Scientist: The target is a DUF3343 domain-containing protein from Eubacteriales: MRRPELEYLLTFSSFYKAMYARDKLMEQGIHSKQQRVPTQLLRTCGQALLVTGYDLQRIIAVLSENQISTRGIFQAVTSNGTKEYQHI

The starting design is an 86-residue minibinder: PTLIERRFDRAKLLLKEVAEAGGKPFDAADYPFDIFDAESIMRVARALVKRLHKLDVEVGVPPETEAELNSLQRQIFEHAYRLAAQ

Structure prediction before any mutation:
């Protein structure tokens, strides 16, 4: 049984892009945590922002308004009690 | 010059070169910082990040230049974090 969570990883090719995105999200009241891309996504080098508790459309609007491109966005999905990330 | 000063100088030089190639102004004097003040260093480093993003959107930053700037920015922030912990 798979259950999507209101939790996203925004991935970026570089440290400064993740930092800039974090600042712009915070300006709109969207809290995020900057971290390295999780180990289960080892083929994606770089930095990620973990964003929990916000609608994806709101997150995307902030990124679009500030001309911020991501390397990819992943959504947390609970499957048999285990959290996994699905590319969306 | 100190290591932090050399890193800022290199980052400013790279940004200046990108800006000039695209016909955009860049003045290193707009980014003064206090080498003994971690908050000053972080504030100026964030201003350079903002400038980098704008230049990338307006002109485009060559990949090798972006990679070097990314490395320099990371090192500058790590330096500031260590200074703040003293």
């Amino acid at each position: 049984m798979r259950r999507p969570e209101l939790e996203y990883l925004l991935t970026f090719s570089s440290f400064y892009k993740a930092m800039y995105a974090r600042d712009k999200l915070m300006e709109q009241g969207i809290h995020s945590k900057q971290q390295r891309v999780p180990t289960q996504l080892l083929r994606t080098c770089g930095q990620a922002l973990l964003v929990t508790g916000y609608d994806l459309q709101r997150i995307i609007a902030v990124l679009s308004e500030n001309q911020i491109s991501t390397r990819g966005i992943f959504q947390a999905v609970t499957s048999n009690g285990t959290k996994e990330y699905q590319h969306i | 010059p100190t290591l932090i000063e050399r890193r800022f100088d290199r980052a400013k030089l790279l940004l200046k070169e990108v800006a000039e190639a695209g016909g955009k102004p860049f003045d290193a004097a707009d980014y003064p910082f206090d080498i003994f003040d971690a908050e000053s260093i972080m504030r100026v480093a964030r201003a350079l990040v903002k400038r980098l993003h704008k230049l990338d959107v307006e002109v485009g930053v060559p990949p090798e230049t972006e990679a070097e700037l990314n490395s320099l920015q990371r090192q500058i922030f790590e330096h500031a974090y260590r200074l703040a912990a003293q």

Where do they meet?

Colleague: The binder's second and third helices face target residues F15, Y16, K17, M19, Y20, D23 and N66, in helices, and S14, Q67, I68 and S69, in loops. Every structure and change in binding here is computed, not measured.

Scientist: Characterise the binding outcome of the first trial, L52→K, in the binder's second helix.

Colleague: Greatly impaired binding is predicted. L52 rests against target Y16, and lysine yields no reliable pose. A charge probably suits that aromatic contact poorly.

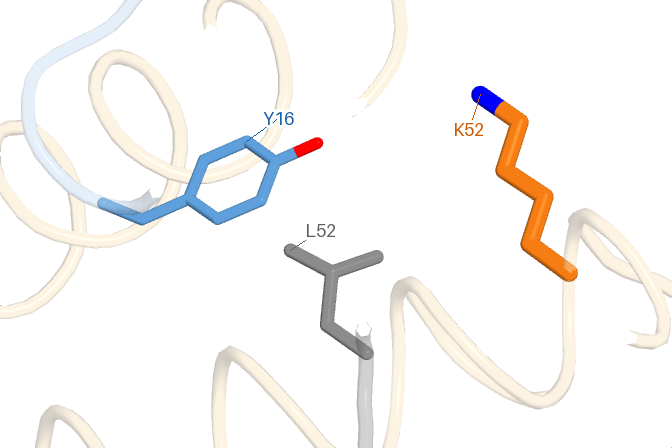
L52→K overlaid on the earlier pose beside target Y16, with the old side chain gray, the new one orange and target residues blue. These views use one predicted model apiece and draw its polar contacts as dashes; a bond that most other predictions lack is treated as absent in the text.

Scientist: How does V49→Y, on the same helix, affect the bound state?

Colleague: It is strongly destabilised in the prediction. V49 also touches target Y16. The variant cannot be placed with confidence, perhaps because tyrosine needs more room than valine.

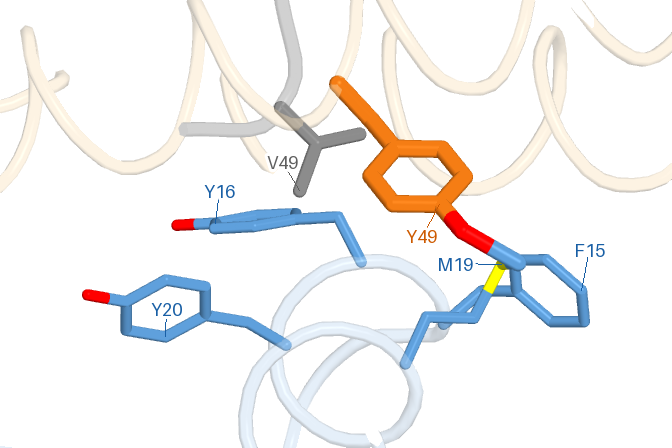
V49→Y with target F15, Y16, M19 and Y20.

Scientist: Does E66→Q + N70→M, in the third helix, improve or spoil binding?

Colleague: It is expected to spoil it badly. Binder E66 touches and hydrogen-bonds to target Y16 and forms a salt bridge with target K17. Binder N70 hydrogen-bonds to the target backbone at F15 and Y16. Glutamine lacks the charge and methionine the polar tip, so either could explain why no dependable pose emerges.

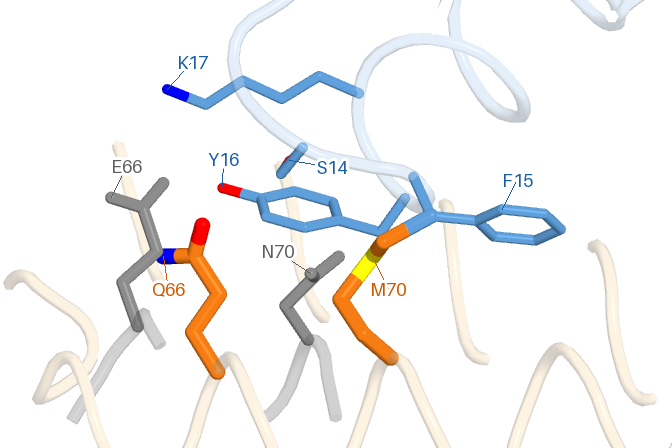
E66→Q + N70→M with target S14, F15, Y16 and K17.

Scientist: Is the effect of H53→N on affinity positive, negative or null?

Colleague: Strongly negative, as modelled. H53, in the second helix, lies against target Y20 and hydrogen-bonds to the backbone of target N66. Asparagine leaves the pose uncertain, and may be too small to span both.

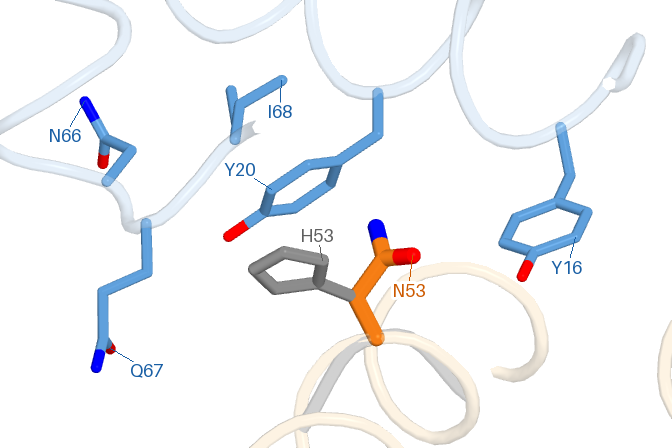
H53→N overlaid on the earlier pose near target Y20 and N66.

Scientist: Characterise binding after V49→L + E66→D.

Colleague: Predicted binding is severely impaired, with no trustworthy pose. Leucine adds bulk beside target Y16, while aspartate keeps the charge but shortens the reach toward target K17. Either may be responsible.

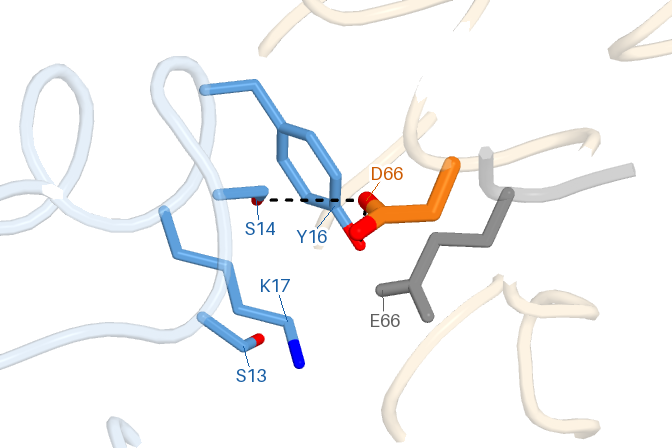
E66→D with target S13, S14, Y16 and K17.

Scientist: What does L52→Q + F77→P do to the bound state?

Colleague: The modelled state is greatly destabilised, with no settled pose. F77 covers target F15 and M19, and proline removes that ring and may distort the third helix. Glutamine also makes the contact with target Y16 more polar, so the causes are entangled.

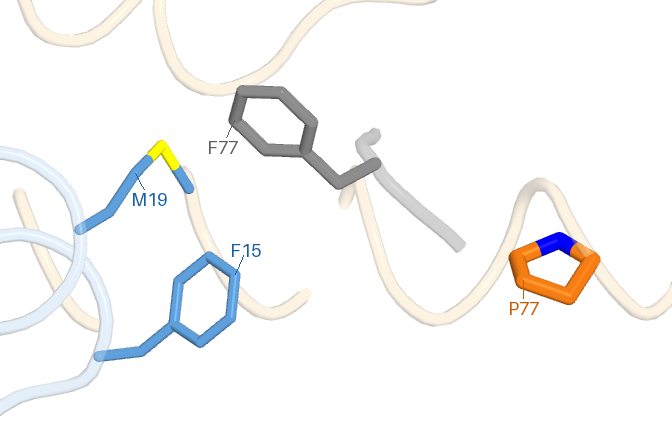
F77→P overlaid on the earlier pose beside target F15 and M19.

Scientist: Does N70→R tend to improve or spoil binding?

Colleague: It spoils predicted binding severely. N70 nestles against target S14 and Y16, bonding to the backbone there. Arginine gives no convincing pose and is probably too long for so close an approach.

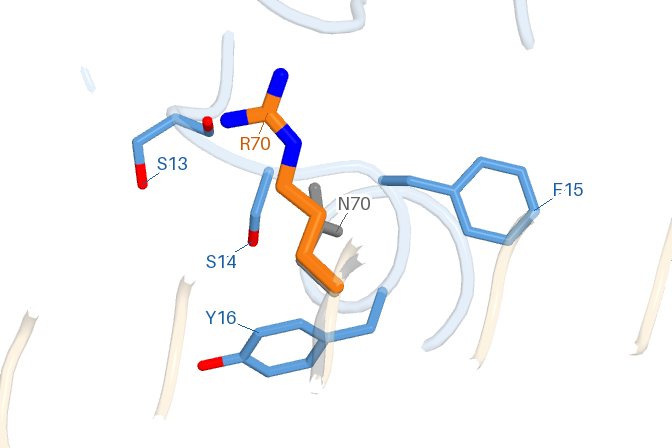
N70→R overlaid on the earlier pose near target S14, F15 and Y16.

Scientist: What is the effect of R46→L + H53→N on affinity?

Colleague: The computed effect is strongly negative, and the pose unresolved. Leucine cannot keep the salt bridge from R46, in the second helix, to target D23. But H53→N already does badly alone, so this says little about R46.

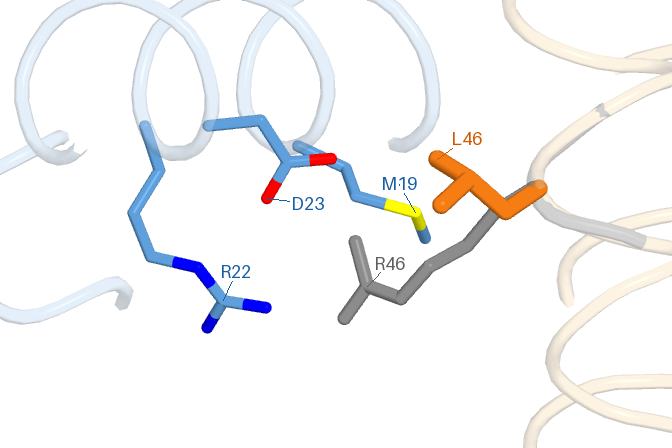
R46→L overlaid on the earlier pose near target M19, R22 and D23.

Scientist: Characterise the outcome of H53→N + R74→V.

Colleague: Much weaker predicted binding, without a reliable pose. R74, in the third helix, leans on target F15. Valine might not reach it, but H53→N could account for the whole loss.

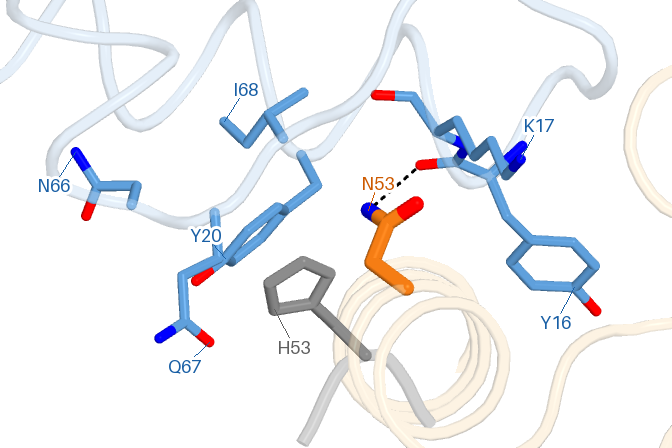
H53→N with target Y16, K17, Y20, N66, Q67 and I68.

Scientist: How does the bound state respond to N70→W?

Colleague: It is predicted to be heavily destabilised, so the start remains the best design so far. A bulky ring replaces the small amide bonded to the target backbone at F15 and Y16. No clear pose results, plausibly through crowding.

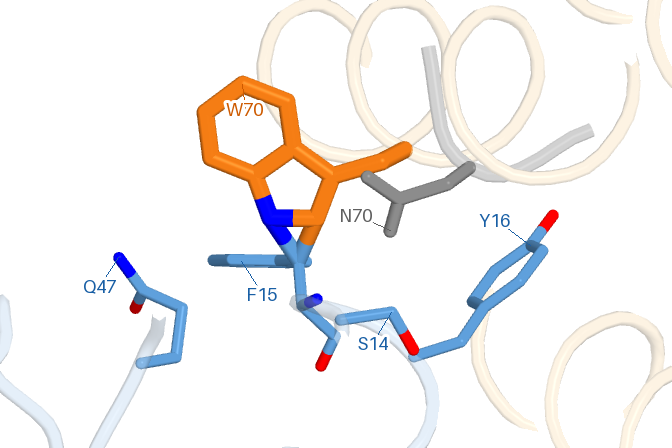
N70→W with target S14, F15, Y16 and Q47.

Scientist: Does D56→G + N70→D improve or spoil binding?

Colleague: It improves predicted binding greatly, and both replacements carry forward. D70 keeps the backbone hydrogen bonds and now also nestles against target F15. A short, negative side chain may suit the backbone NH groups where that target helix begins. In the binder's second helix, D56 only grazes target Y16, and G56 has no lasting contact. Binder K50 also gains contact with target Y20, and binder H53 with target I68. Neither replacement can be credited alone.

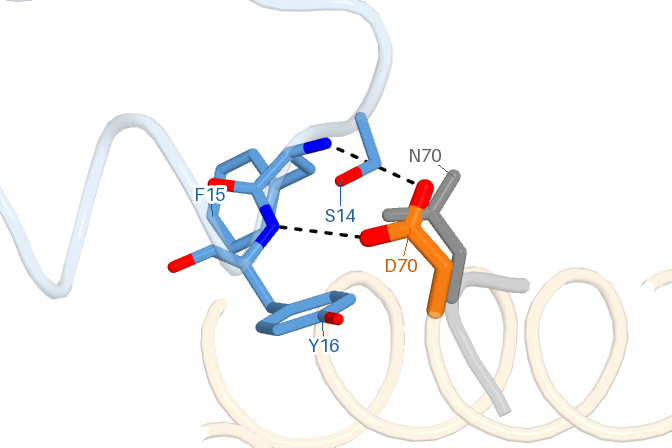
N70→D with target S14, F15 and Y16.

Scientist: On that design, is the effect of E66→V positive, negative or null?

Colleague: Strongly negative for predicted affinity. Valine merely brushes target Y16, losing the hydrogen bond to it and the salt bridge with target K17. Glutamate's reach and charge both appear useful.

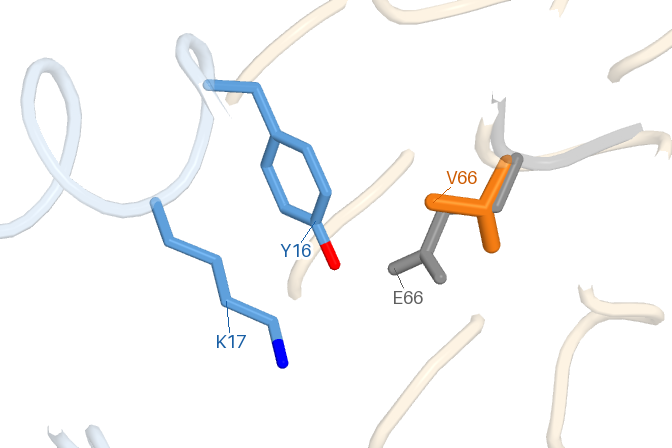
E66→V with target Y16 and K17.

Scientist: Characterise the binding outcome of H53→Y.

Colleague: Improved binding is predicted, making this the best design so far. Y53 keeps the contacts with target Y20 and I68 and adds target Y16 and K17. It hydrogen-bonds to the target backbone at Q67 and S69 instead of N66. The larger ring and its hydroxyl seem to bridge helix and loop better, although binder V57 loses contact with target Q67.

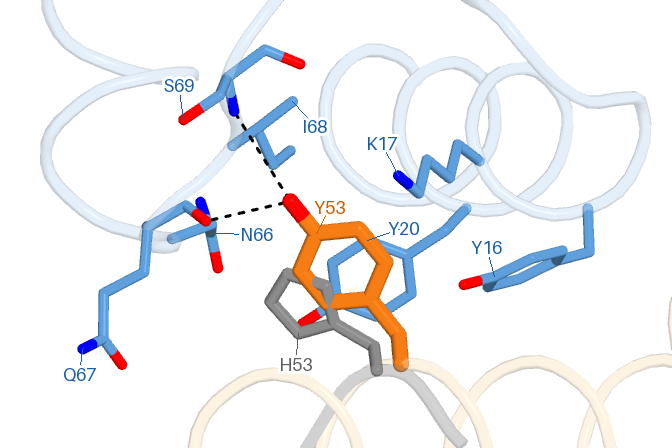
H53→Y with target Y16, K17, Y20 and N66 through S69.

Scientist: What impact does L52→E + E66→M have on the bound state?

Colleague: A large computed destabilisation. E52 takes over the salt bridge with target K17 but gives up leucine's packing against target Y16, while M66 only skims target S13 and K17. The pose shifts, and despite some new contacts, binder Y53 and D70 lose their backbone bonds to target Q67 and F15, respectively. Relocating the charge apparently cannot replace the original arrangement.

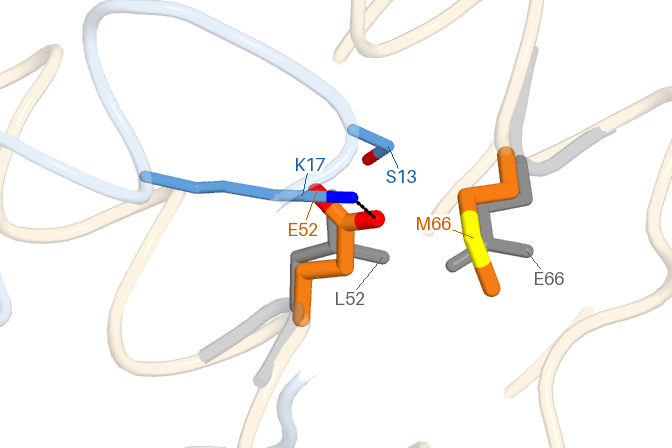
L52→E + E66→M near target S13 and K17, with the old binder overlaid on the new pose.

Scientist: Does Y53→F + D70→S help or spoil binding?

Colleague: It is predicted to spoil it badly. F53 retains much of the packing but, lacking a hydroxyl, loses the bonds to target Q67 and S69. S70 keeps only the backbone bond to target F15. Either loss could dominate.

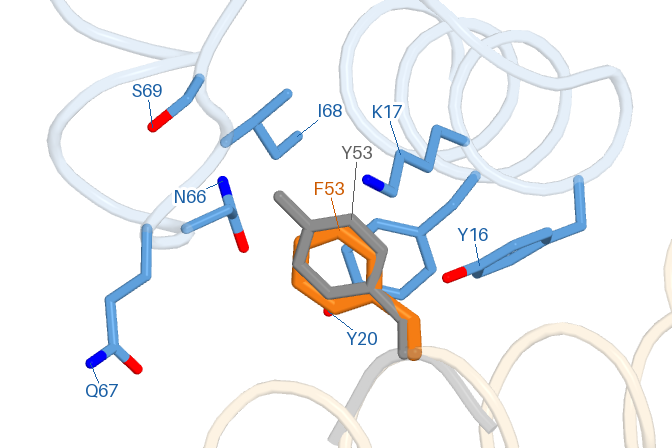
Y53→F with target Y16, K17, Y20 and N66 through S69.

Scientist: Which way does K50→A + Q73→L move affinity?

Colleague: The predicted effect is positive, and both replacements are kept. A50, in the second helix, still touches target Y20 but removes a positive charge near target K24. In the third helix, Q73 grazes target F15, and L73 grazes both it and target Y16. Less repulsion is a plausible reason, though the leucine may contribute.

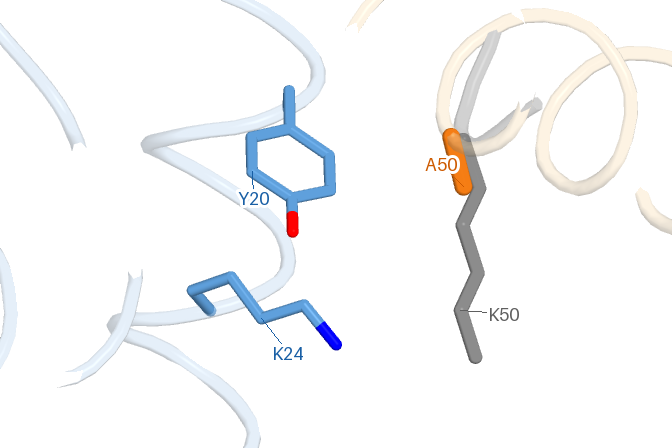
K50→A with target Y20 and K24.

Scientist: Characterise binding with A21→K + R74→Q.

Colleague: Essentially unchanged in the prediction, so neither is kept. Binder position 21, in the first helix, has no steady target contact either way. Q74 lies against target F15 as arginine does, suggesting that this contact needs no charge.

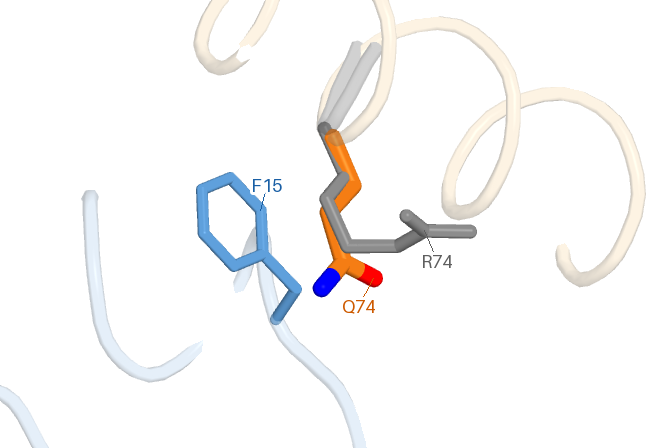
R74→Q with target F15.

Scientist: How does R7→Y + I35→E affect the bound state?

Colleague: Its modelled stability is about the same, and the best design so far stands. Binder positions 7, in the first helix, and 35, in a loop, make no lasting target contact before or after.

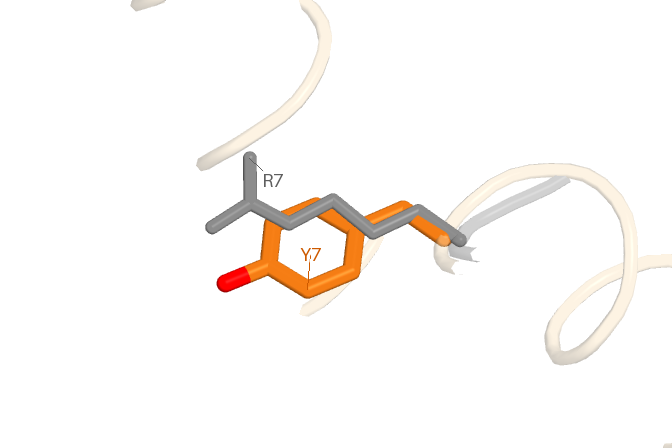
R7→Y, with no target residue close enough to draw.

Scientist: Does V49→H + E66→D tend to improve or spoil binding?

Colleague: It spoils computed binding severely, leaving no credible pose. V49 now sits among target Y16, M19 and Y20, where histidine may be too large or polar. Aspartate may fall short of target Y16 and K17. The trial cannot separate these effects.

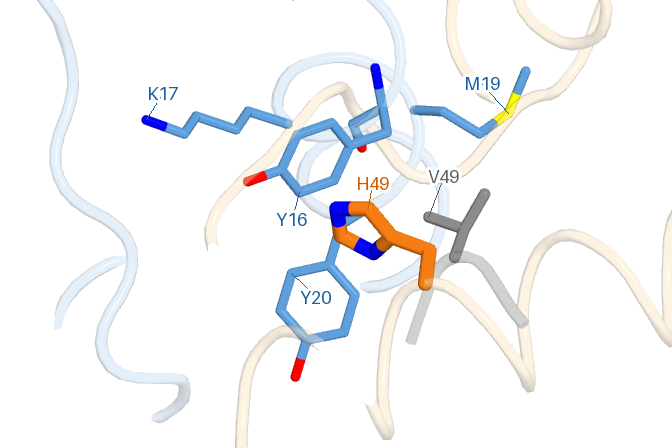
V49→H overlaid on the earlier pose near target Y16, K17, M19 and Y20.

Scientist: Which design ranks best overall?

Colleague: The one carrying K50→A + H53→Y + D56→G + N70→D + Q73→L, with a confidently modelled interface and far better predicted binding than the start: PTLIERRFDRAKLLLKEVAEAGGKPFDAADYPFDIFDAESIMRVARALVARLYKLGVEVGVPPETEAELDSLLRQIFEHAYRLAAQ

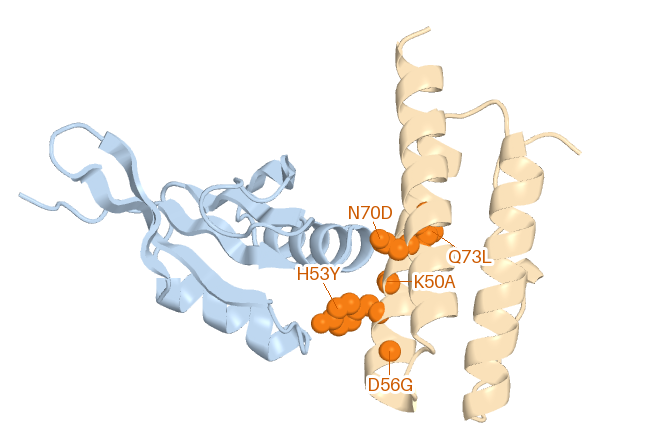
The final complex, with the target pale blue, the binder pale orange and side chains that differ from the start as orange spheres.

Scientist: What does this target want from a binder?

Colleague: The predictions favor nonpolar cover for target F15, Y16, M19 and Y20, supplied by a compact valine at binder position 49, leucine at 52 and phenylalanine at 77. They also favor well-placed polar groups: tyrosine at 53 to reach the target's loop backbone, glutamate at 66 for target Y16 and K17, and a short hydrogen-bonding residue at 70, aspartate in the best design. Alanine at 50 and leucine at 73 are favored as a pair, while 74 appears to accept arginine or glutamine.

They argue against extra bulk at 49 or 70, charged or polar residues at 52, a smaller side chain at 53, a shorter or uncharged one at 66, and proline at 77, though several of these warnings rest on paired replacements.